# Fitting a minibinder to an archaeal thioredoxin-like fold

A surface that mixes nonpolar and polar groups poses a chemical problem: a binder must cover the nonpolar patches without leaving buried polar atoms unpaired. The site studied here, on a thioredoxin-like fold domain-containing protein from a Thorarchaeota archaeon, combined a helix, a glycine- and cysteine-containing loop, and a partly acidic strand.

Target sequence: MDKKVKVTVFLPVGVCGCSQTGFLQRVYMAVQKHSDIVEYDEASADSEAAKKAGVSYRGVLVGSRLLQANPTVQMIEEAILAEAEQMRKR

Starting 94-residue minibinder: GPFKFFSEKEEKKIAKEVKKEFKKAAKKIKKKDPDISAKELWNRSANIAEKSAAKNLGGLVVKKKSPLVRLALRLMVYKAIEYIGPEDLLKLLQ

Structure prediction before any mutation:
Amino acid sequence: MDKKVKVTVFLPVGVCGCSQTGFLQRVYMAVQKHSDIVEYDEASADSEAAKKAGVSYRGVLVGSRLLQANPTVQMIEEAILAEAEQMRKR
Amino acid sequence: GPFKFFSEKEEKKIAKEVKKEFKKAAKKIKKKDPDISAKELWNRSANIAEKSAAKNLGGLVVKKKSPLVRLALRLMVYKAIEYIGPEDLLKLLQ
Repeated sequence: MDKKVKVTVFLPVGVCGCSQTGFLQRVYMAVQKHSDIVEYDEASADSEAAKKAGVSYRGVLVGSRLLQANPTVQMIEEAILAEAEQMRKR
Repeated sequence: GPFKFFSEKEEKKIAKEVKKEFKKAAKKIKKKDPDISAKELWNRSANIAEKSAAKNLGGLVVKKKSPLVRLALRLMVYKAIEYIGPEDLLKLLQ
């Protein structure tokens, strides 16, 4: 079915992505646990999508929920599950 | 490997490709800017190597159109870059 939770990662431009390894590993761990219900995407922090989401450096957008700074695996996972629950009610 | 998408042979290929592209970029930058600091050389070379190595390694994920496989490759490339410190990069140029 097409009822997948959209998870978009925004990454900064002009720096080596290797400085983002810990952040991306946490995203990977959360998404992997729920891979059957997640549609994963990436965008730059200077994209139009980042502007619309209010991201200036780095973030994870789960549906309409923006997680900034350094979200934990649990925070990302909870956002995915919360969005999935809301989608079931729609 | 840490993400179970790549064999040990593929993981070695990733590390080798990153090291190759890192050295290539560092040589070009050092030639144009001989007085560049080790830290700045590392930063500029790493940025180039990240993109060129990921492009060259794209074939490892072609048949696996899973968003997780591409993320796993990206993480492995980043970890390979982080393994090579500024002083190690300078040694590669010798």

All structures were computer models, and every effect on binding was predicted from them rather than measured.

The binder laid its third helix against the target helix carrying Thr21, Leu24 and Tyr28, while its second helix met target Cys16, Gly17 and Cys18. Each mutant was made from the running best and compared with it.

## F3Y and Y78H

With F3Y and Y78H, the modelled interface improved greatly. Binder Tyr3 lay against target Tyr28, as phenylalanine had. In the third helix, Tyr78 had covered target Gly17, Cys18, Thr21 and Leu24; the smaller His78 kept Gly17 and Cys18 and hydrogen-bonded to Thr21, while binder Glu82 lost its bond to that threonine. A compact polar ring may suit this spot, although neither replacement was tested alone. Both were carried forward.

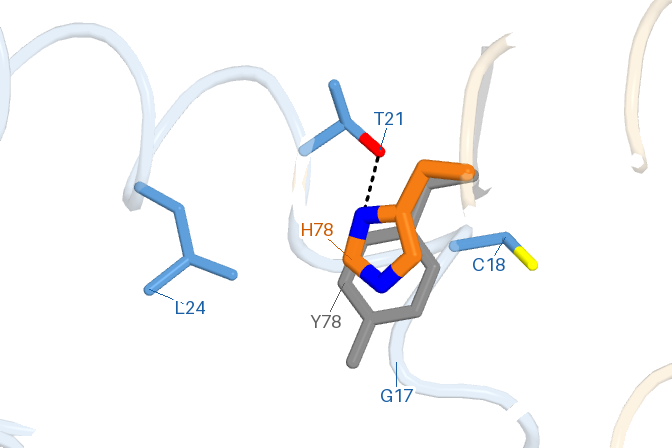
Y78H beside target Gly17, Cys18, Thr21 and Leu24, with the old side chain gray, the new one orange and target residues blue. These views use one predicted model apiece and draw its polar contacts as dashes; the description keeps to bonds found in a majority of the models.

## P67L and L71Y

P67L with L71Y sent computed binding sharply down. Binder Pro67 had touched target Ser35, and Leu71 had nestled among target Leu24, Val27, Tyr28 and Tyr40. The mutant could not be placed reliably, perhaps because tyrosine crowded that hydrophobic cluster, and it was discarded.

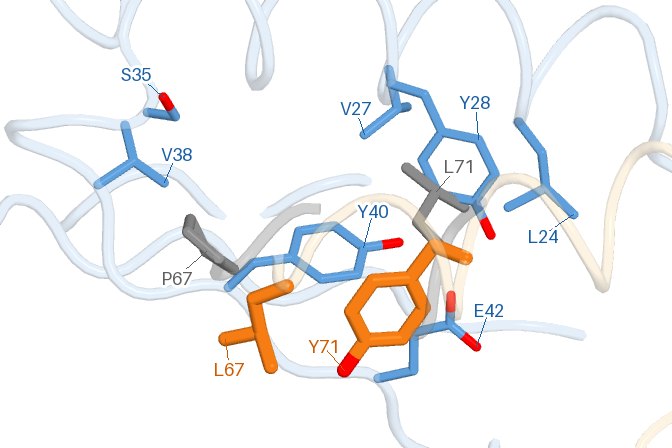
P67L and L71Y near target Leu24, Val27, Tyr28, Ser35 and Tyr40.

## E50S and E82I

Combining E50S and E82I was predicted to destabilize the complex severely. Binder Glu50 had lain along target Cys16 and hydrogen-bonded to the Gly17 backbone, while Glu82 touched target Cys18. No dependable binding arrangement emerged, possibly because serine was too short to reach the backbone. The pair was dropped.

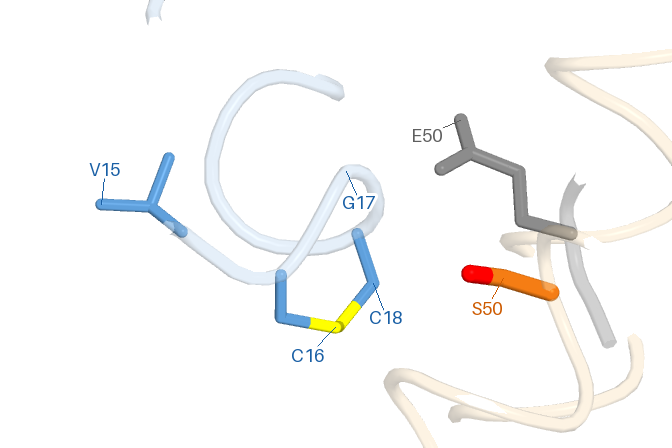
E50S beside target Val15, Cys16, Gly17 and Cys18.

## Y3F and K51R

Predicted binding was greatly reduced by Y3F and K51R, and neither was kept. Binder Phe3 still met target Tyr28, Arg51 lost the lysine's marginal contact with target Val15, and Glu50 no longer rested against target Cys16. These small differences did not explain so large an effect.

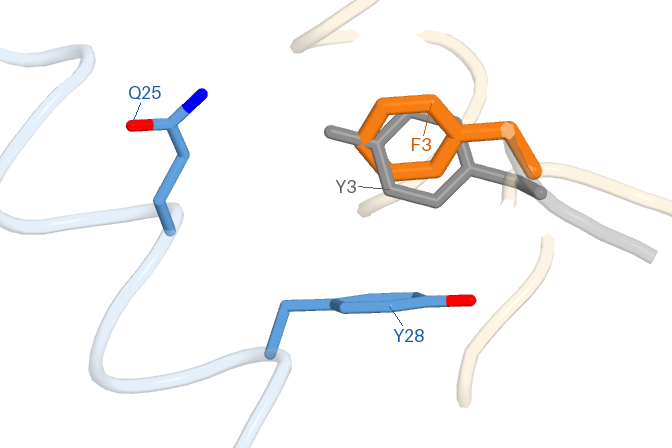
Y3F near target Gln25 and Tyr28.

## A46L and L75F

The A46L and L75F mutant was expected to be a weaker binder. Binder Leu46 lost the alanine's contact with target Cys16, and Phe75 met target Thr21 instead of Leu24, Gln25 and Tyr28. The binder shifted, breaking Glu50's hydrogen bond to target Gly17. Extra bulk probably disturbed the fit, and the running best stood.

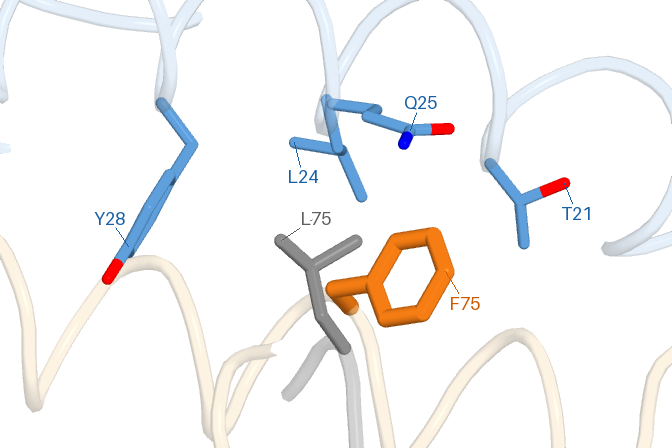
L75F beside target Thr21, Leu24, Gln25 and Tyr28.

## P67E and A72K

The modelled interface deteriorated with P67E and A72K. Binder Glu67 met target Tyr40 rather than Ser35, and Lys72 lay against target Tyr28, which alanine had only grazed. Binder Tyr3 left Tyr28 for Gln32, suggesting that lysine had displaced it. Both replacements were set aside.

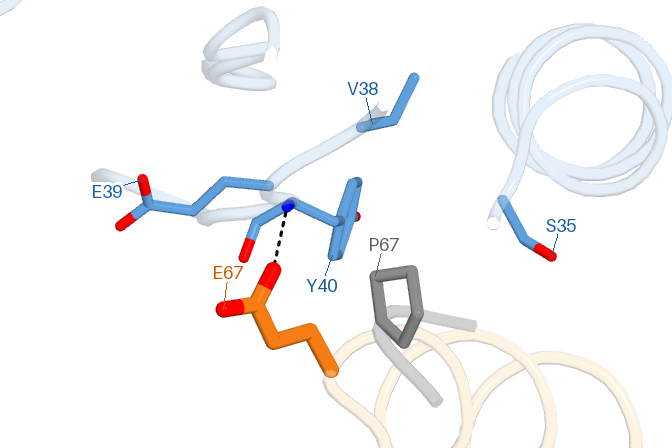
P67E near target Ser35, Val38, Glu39 and Tyr40.

## E82L and L93I

E82L together with L93I was predicted to stabilize the complex. Binder Leu82 touched target Cys18, as glutamate had, while position 93 in the fourth helix made no lasting target contact before or after. Leucine plausibly suited the cysteine's nonpolar surface better, although L93I may have contributed. This mutant became the running best.

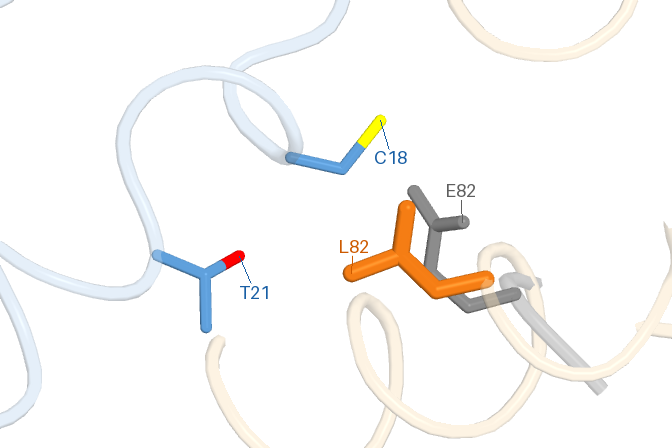
E82L beside target Cys18 and Thr21.

## F5H and L75K

Computed binding went far down with F5H and L75K. Binder His5 exchanged the phenylalanine's packing for a hydrogen bond to target Tyr28. Lys75 bonded to target Gln25 but gave up the leucine's contacts with Leu24 and Tyr28. The new bonds apparently could not repay the lost nonpolar contact, and the mutant was discarded.

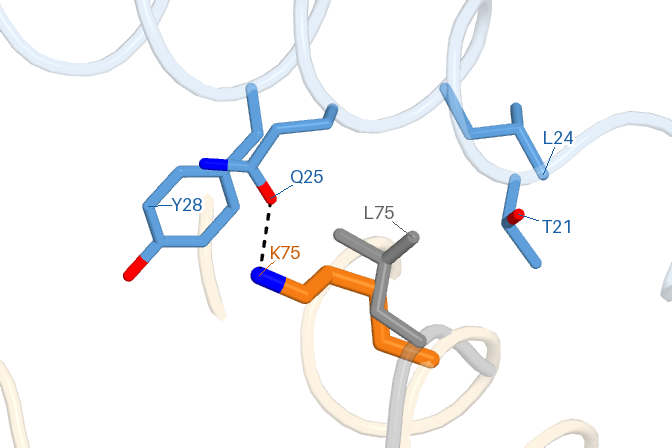
L75K beside target Thr21, Leu24, Gln25 and Tyr28.

## H78N

H78N alone reduced predicted binding. In the running best, binder His78 hydrogen-bonded to target Thr21 and the Cys18 backbone. Asn78 still touched Cys18 but bonded to the Gly17 backbone instead, leaving Thr21 behind. The amide seemed unable to span the same partners, so histidine stayed.

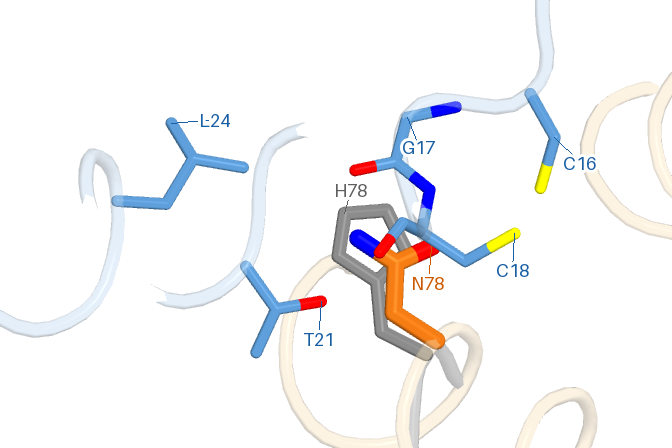
H78N among target Cys16, Gly17, Cys18, Thr21 and Leu24.

## L71Y and L75Q

L71Y paired with L75Q made the modelled interface deteriorate drastically. The two binder leucines had jointly covered target Leu24 and Tyr28, and the mutant had no trustworthy docked position. Added bulk, added polarity or both may have spoiled this hydrophobic patch. The leucines were retained.

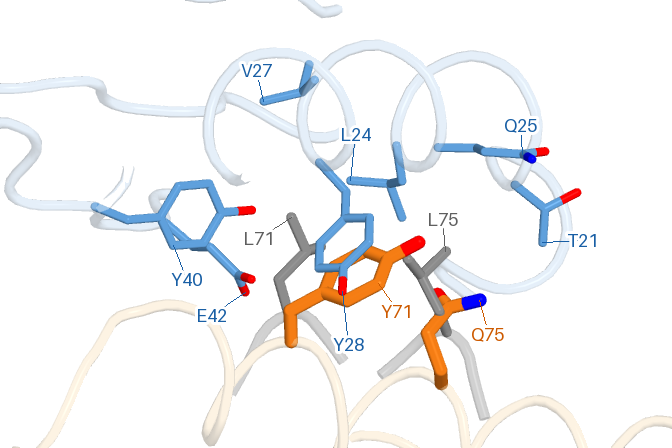
L71Y and L75Q facing target Thr21, Leu24, Gln25, Tyr28 and Tyr40.

## Y3E and L71A

The mutant carrying Y3E and L71A was expected to bind much more weakly. Binder Glu3 lost the tyrosine's light touch on target Tyr28. Ala71 still reached target Tyr40 but no longer Leu24 or Tyr28, probably leaving the cluster underfilled. Neither replacement was kept.

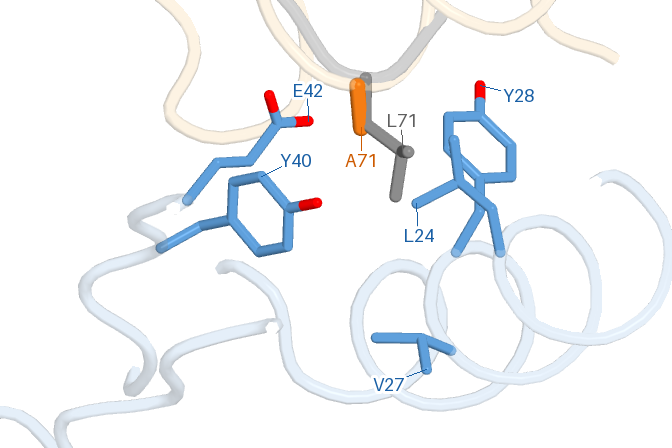
L71A near target Leu24, Val27, Tyr28 and Tyr40.

## G1K and L82T

With G1K and L82T, computed binding went down. The binder's first residue lost its backbone hydrogen bond to target Tyr28, and the shorter, more polar Thr82 scarcely reached target Cys18, which leucine had covered. Either loss could have mattered, and the running best stood.

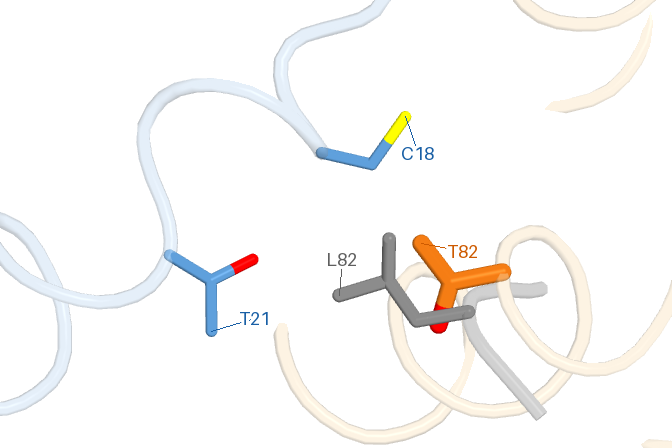
L82T beside target Cys18 and Thr21.

## E50S and L82I

E50S with L82I was predicted to destabilize the complex greatly. Binder Glu50 had held target Cys16 and Gly17, and Leu82 had covered Cys18, but the mutant's placement was uncertain. Because Ser50 and Ile82 again appeared together, their effects could not be separated. Both were dropped.

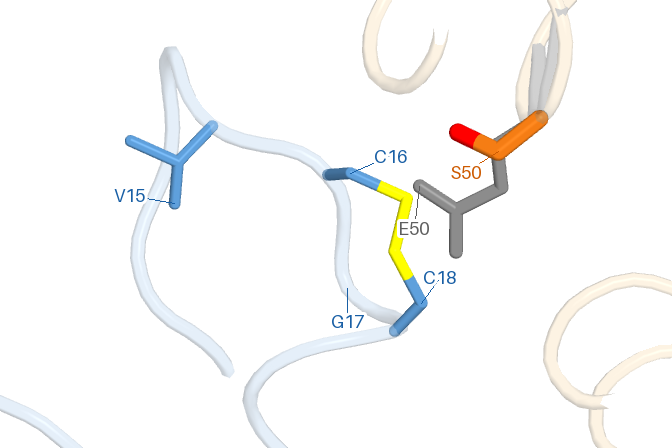
E50S near target Val15, Cys16, Gly17 and Cys18, with the mutant laid onto the earlier design's pose.

## L75V and I81F

L75V and I81F gave what was expected to be a far weaker binder. Binder Leu75 had covered target Leu24, Gln25 and Tyr28, while Ile81 only brushed Cys16 and Cys18. The models settled on no clear arrangement; valine may have been too short, or phenylalanine too bulky. The mutant was set aside.

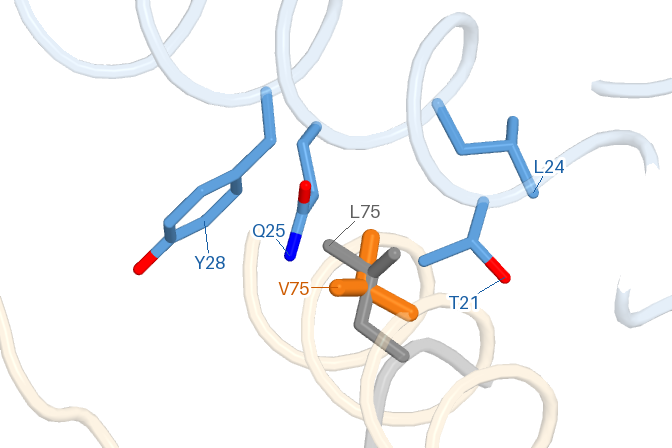
L75V beside target Thr21, Leu24, Gln25 and Tyr28.

## V69A

Predicted binding was improved by V69A. Neither valine nor alanine at this third-helix position made lasting contact with the target. Binder Arg70 gained contact with target Glu42, while Phe5 lost target Tyr28. The effect was presumably indirect, perhaps a small adjustment of the helix, and Ala69 joined the running best.

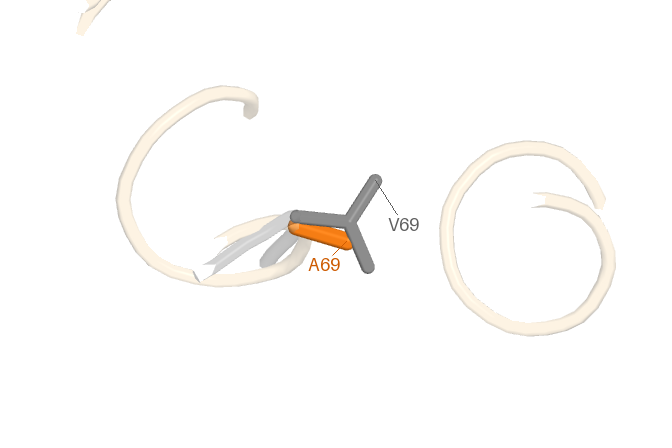
V69A, with no target residue close enough to be drawn.

## H78N with Ala69 in place

In this background, H78N again sent computed binding down. Binder Asn78 bonded to the target Gly17 backbone, giving up the histidine's bonds to Thr21 and the Cys18 backbone. The repeated result suggested that those bonds mattered, and His78 remained.

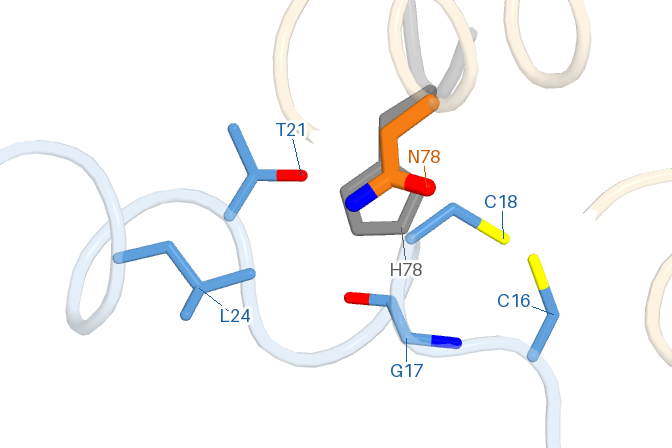
H78N near target Cys16, Gly17, Cys18, Thr21 and Leu24.

## N47Y

N47Y left predicted binding essentially unchanged. In the binder's second helix, Asn47 had hydrogen-bonded to the target Gly14 backbone and touched Val15, whereas Tyr47 rested against both without the bond. Added packing perhaps offset that loss, and asparagine was kept.

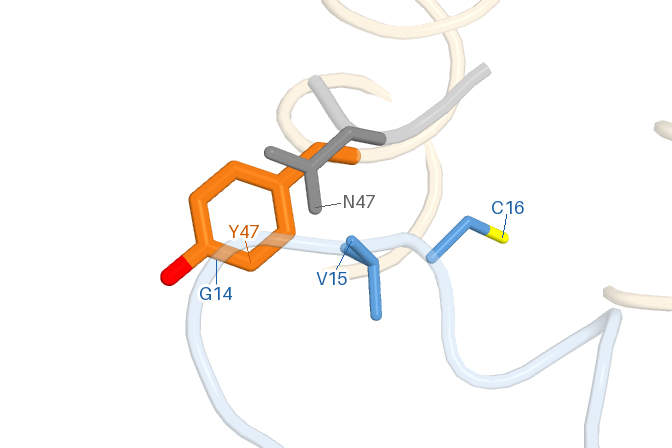
N47Y beside target Gly14, Val15 and Cys16.

## The resulting design

The overall best design carried F3Y, V69A, Y78H, E82L and L93I. Its interface was modelled with confidence, and its predicted binding was greatly improved over the start.

Final sequence: GPYKFFSEKEEKKIAKEVKKEFKKAAKKIKKKDPDISAKELWNRSANIAEKSAAKNLGGLVVKKKSPLARLALRLMVHKAILYIGPEDLLKLIQ

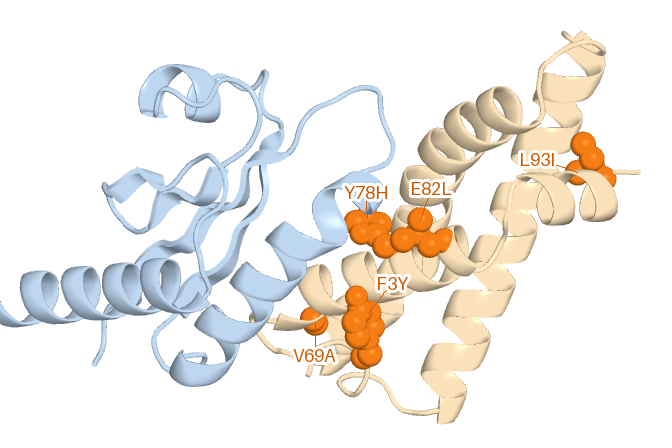
The final complex, with the target pale blue, the binder pale orange and the side chains that differ from the start as orange spheres.

## What this target asks of a binder

The predictions favored a core of medium-sized aliphatic side chains, binder Leu71 and Leu75, over target Leu24 and Tyr28. Every mutant with a larger, smaller or more polar residue there fared worse, although each also carried another replacement. Around that core, binder Leu68 covered target Tyr28 and Val31, Tyr3 hydrogen-bonded to Gln25, and Arg70 and Arg74 formed salt bridges with Asp41 and Glu42, respectively.

Near the target's cysteines, the models preferred histidine to asparagine at binder position 78, where it bonded to Thr21 and the Cys18 backbone. With less certainty, they favored Glu50 reaching the Gly17 backbone, a small Ala46 against Cys16 and Leu82 against Cys18. Alanine was preferred to valine at position 69, away from the target, and position 47 accepted asparagine or tyrosine. The predictions argued against crowding or hollowing the hydrophobic core, introducing charge into it, and giving up the polar anchors beside Gly17 and Thr21.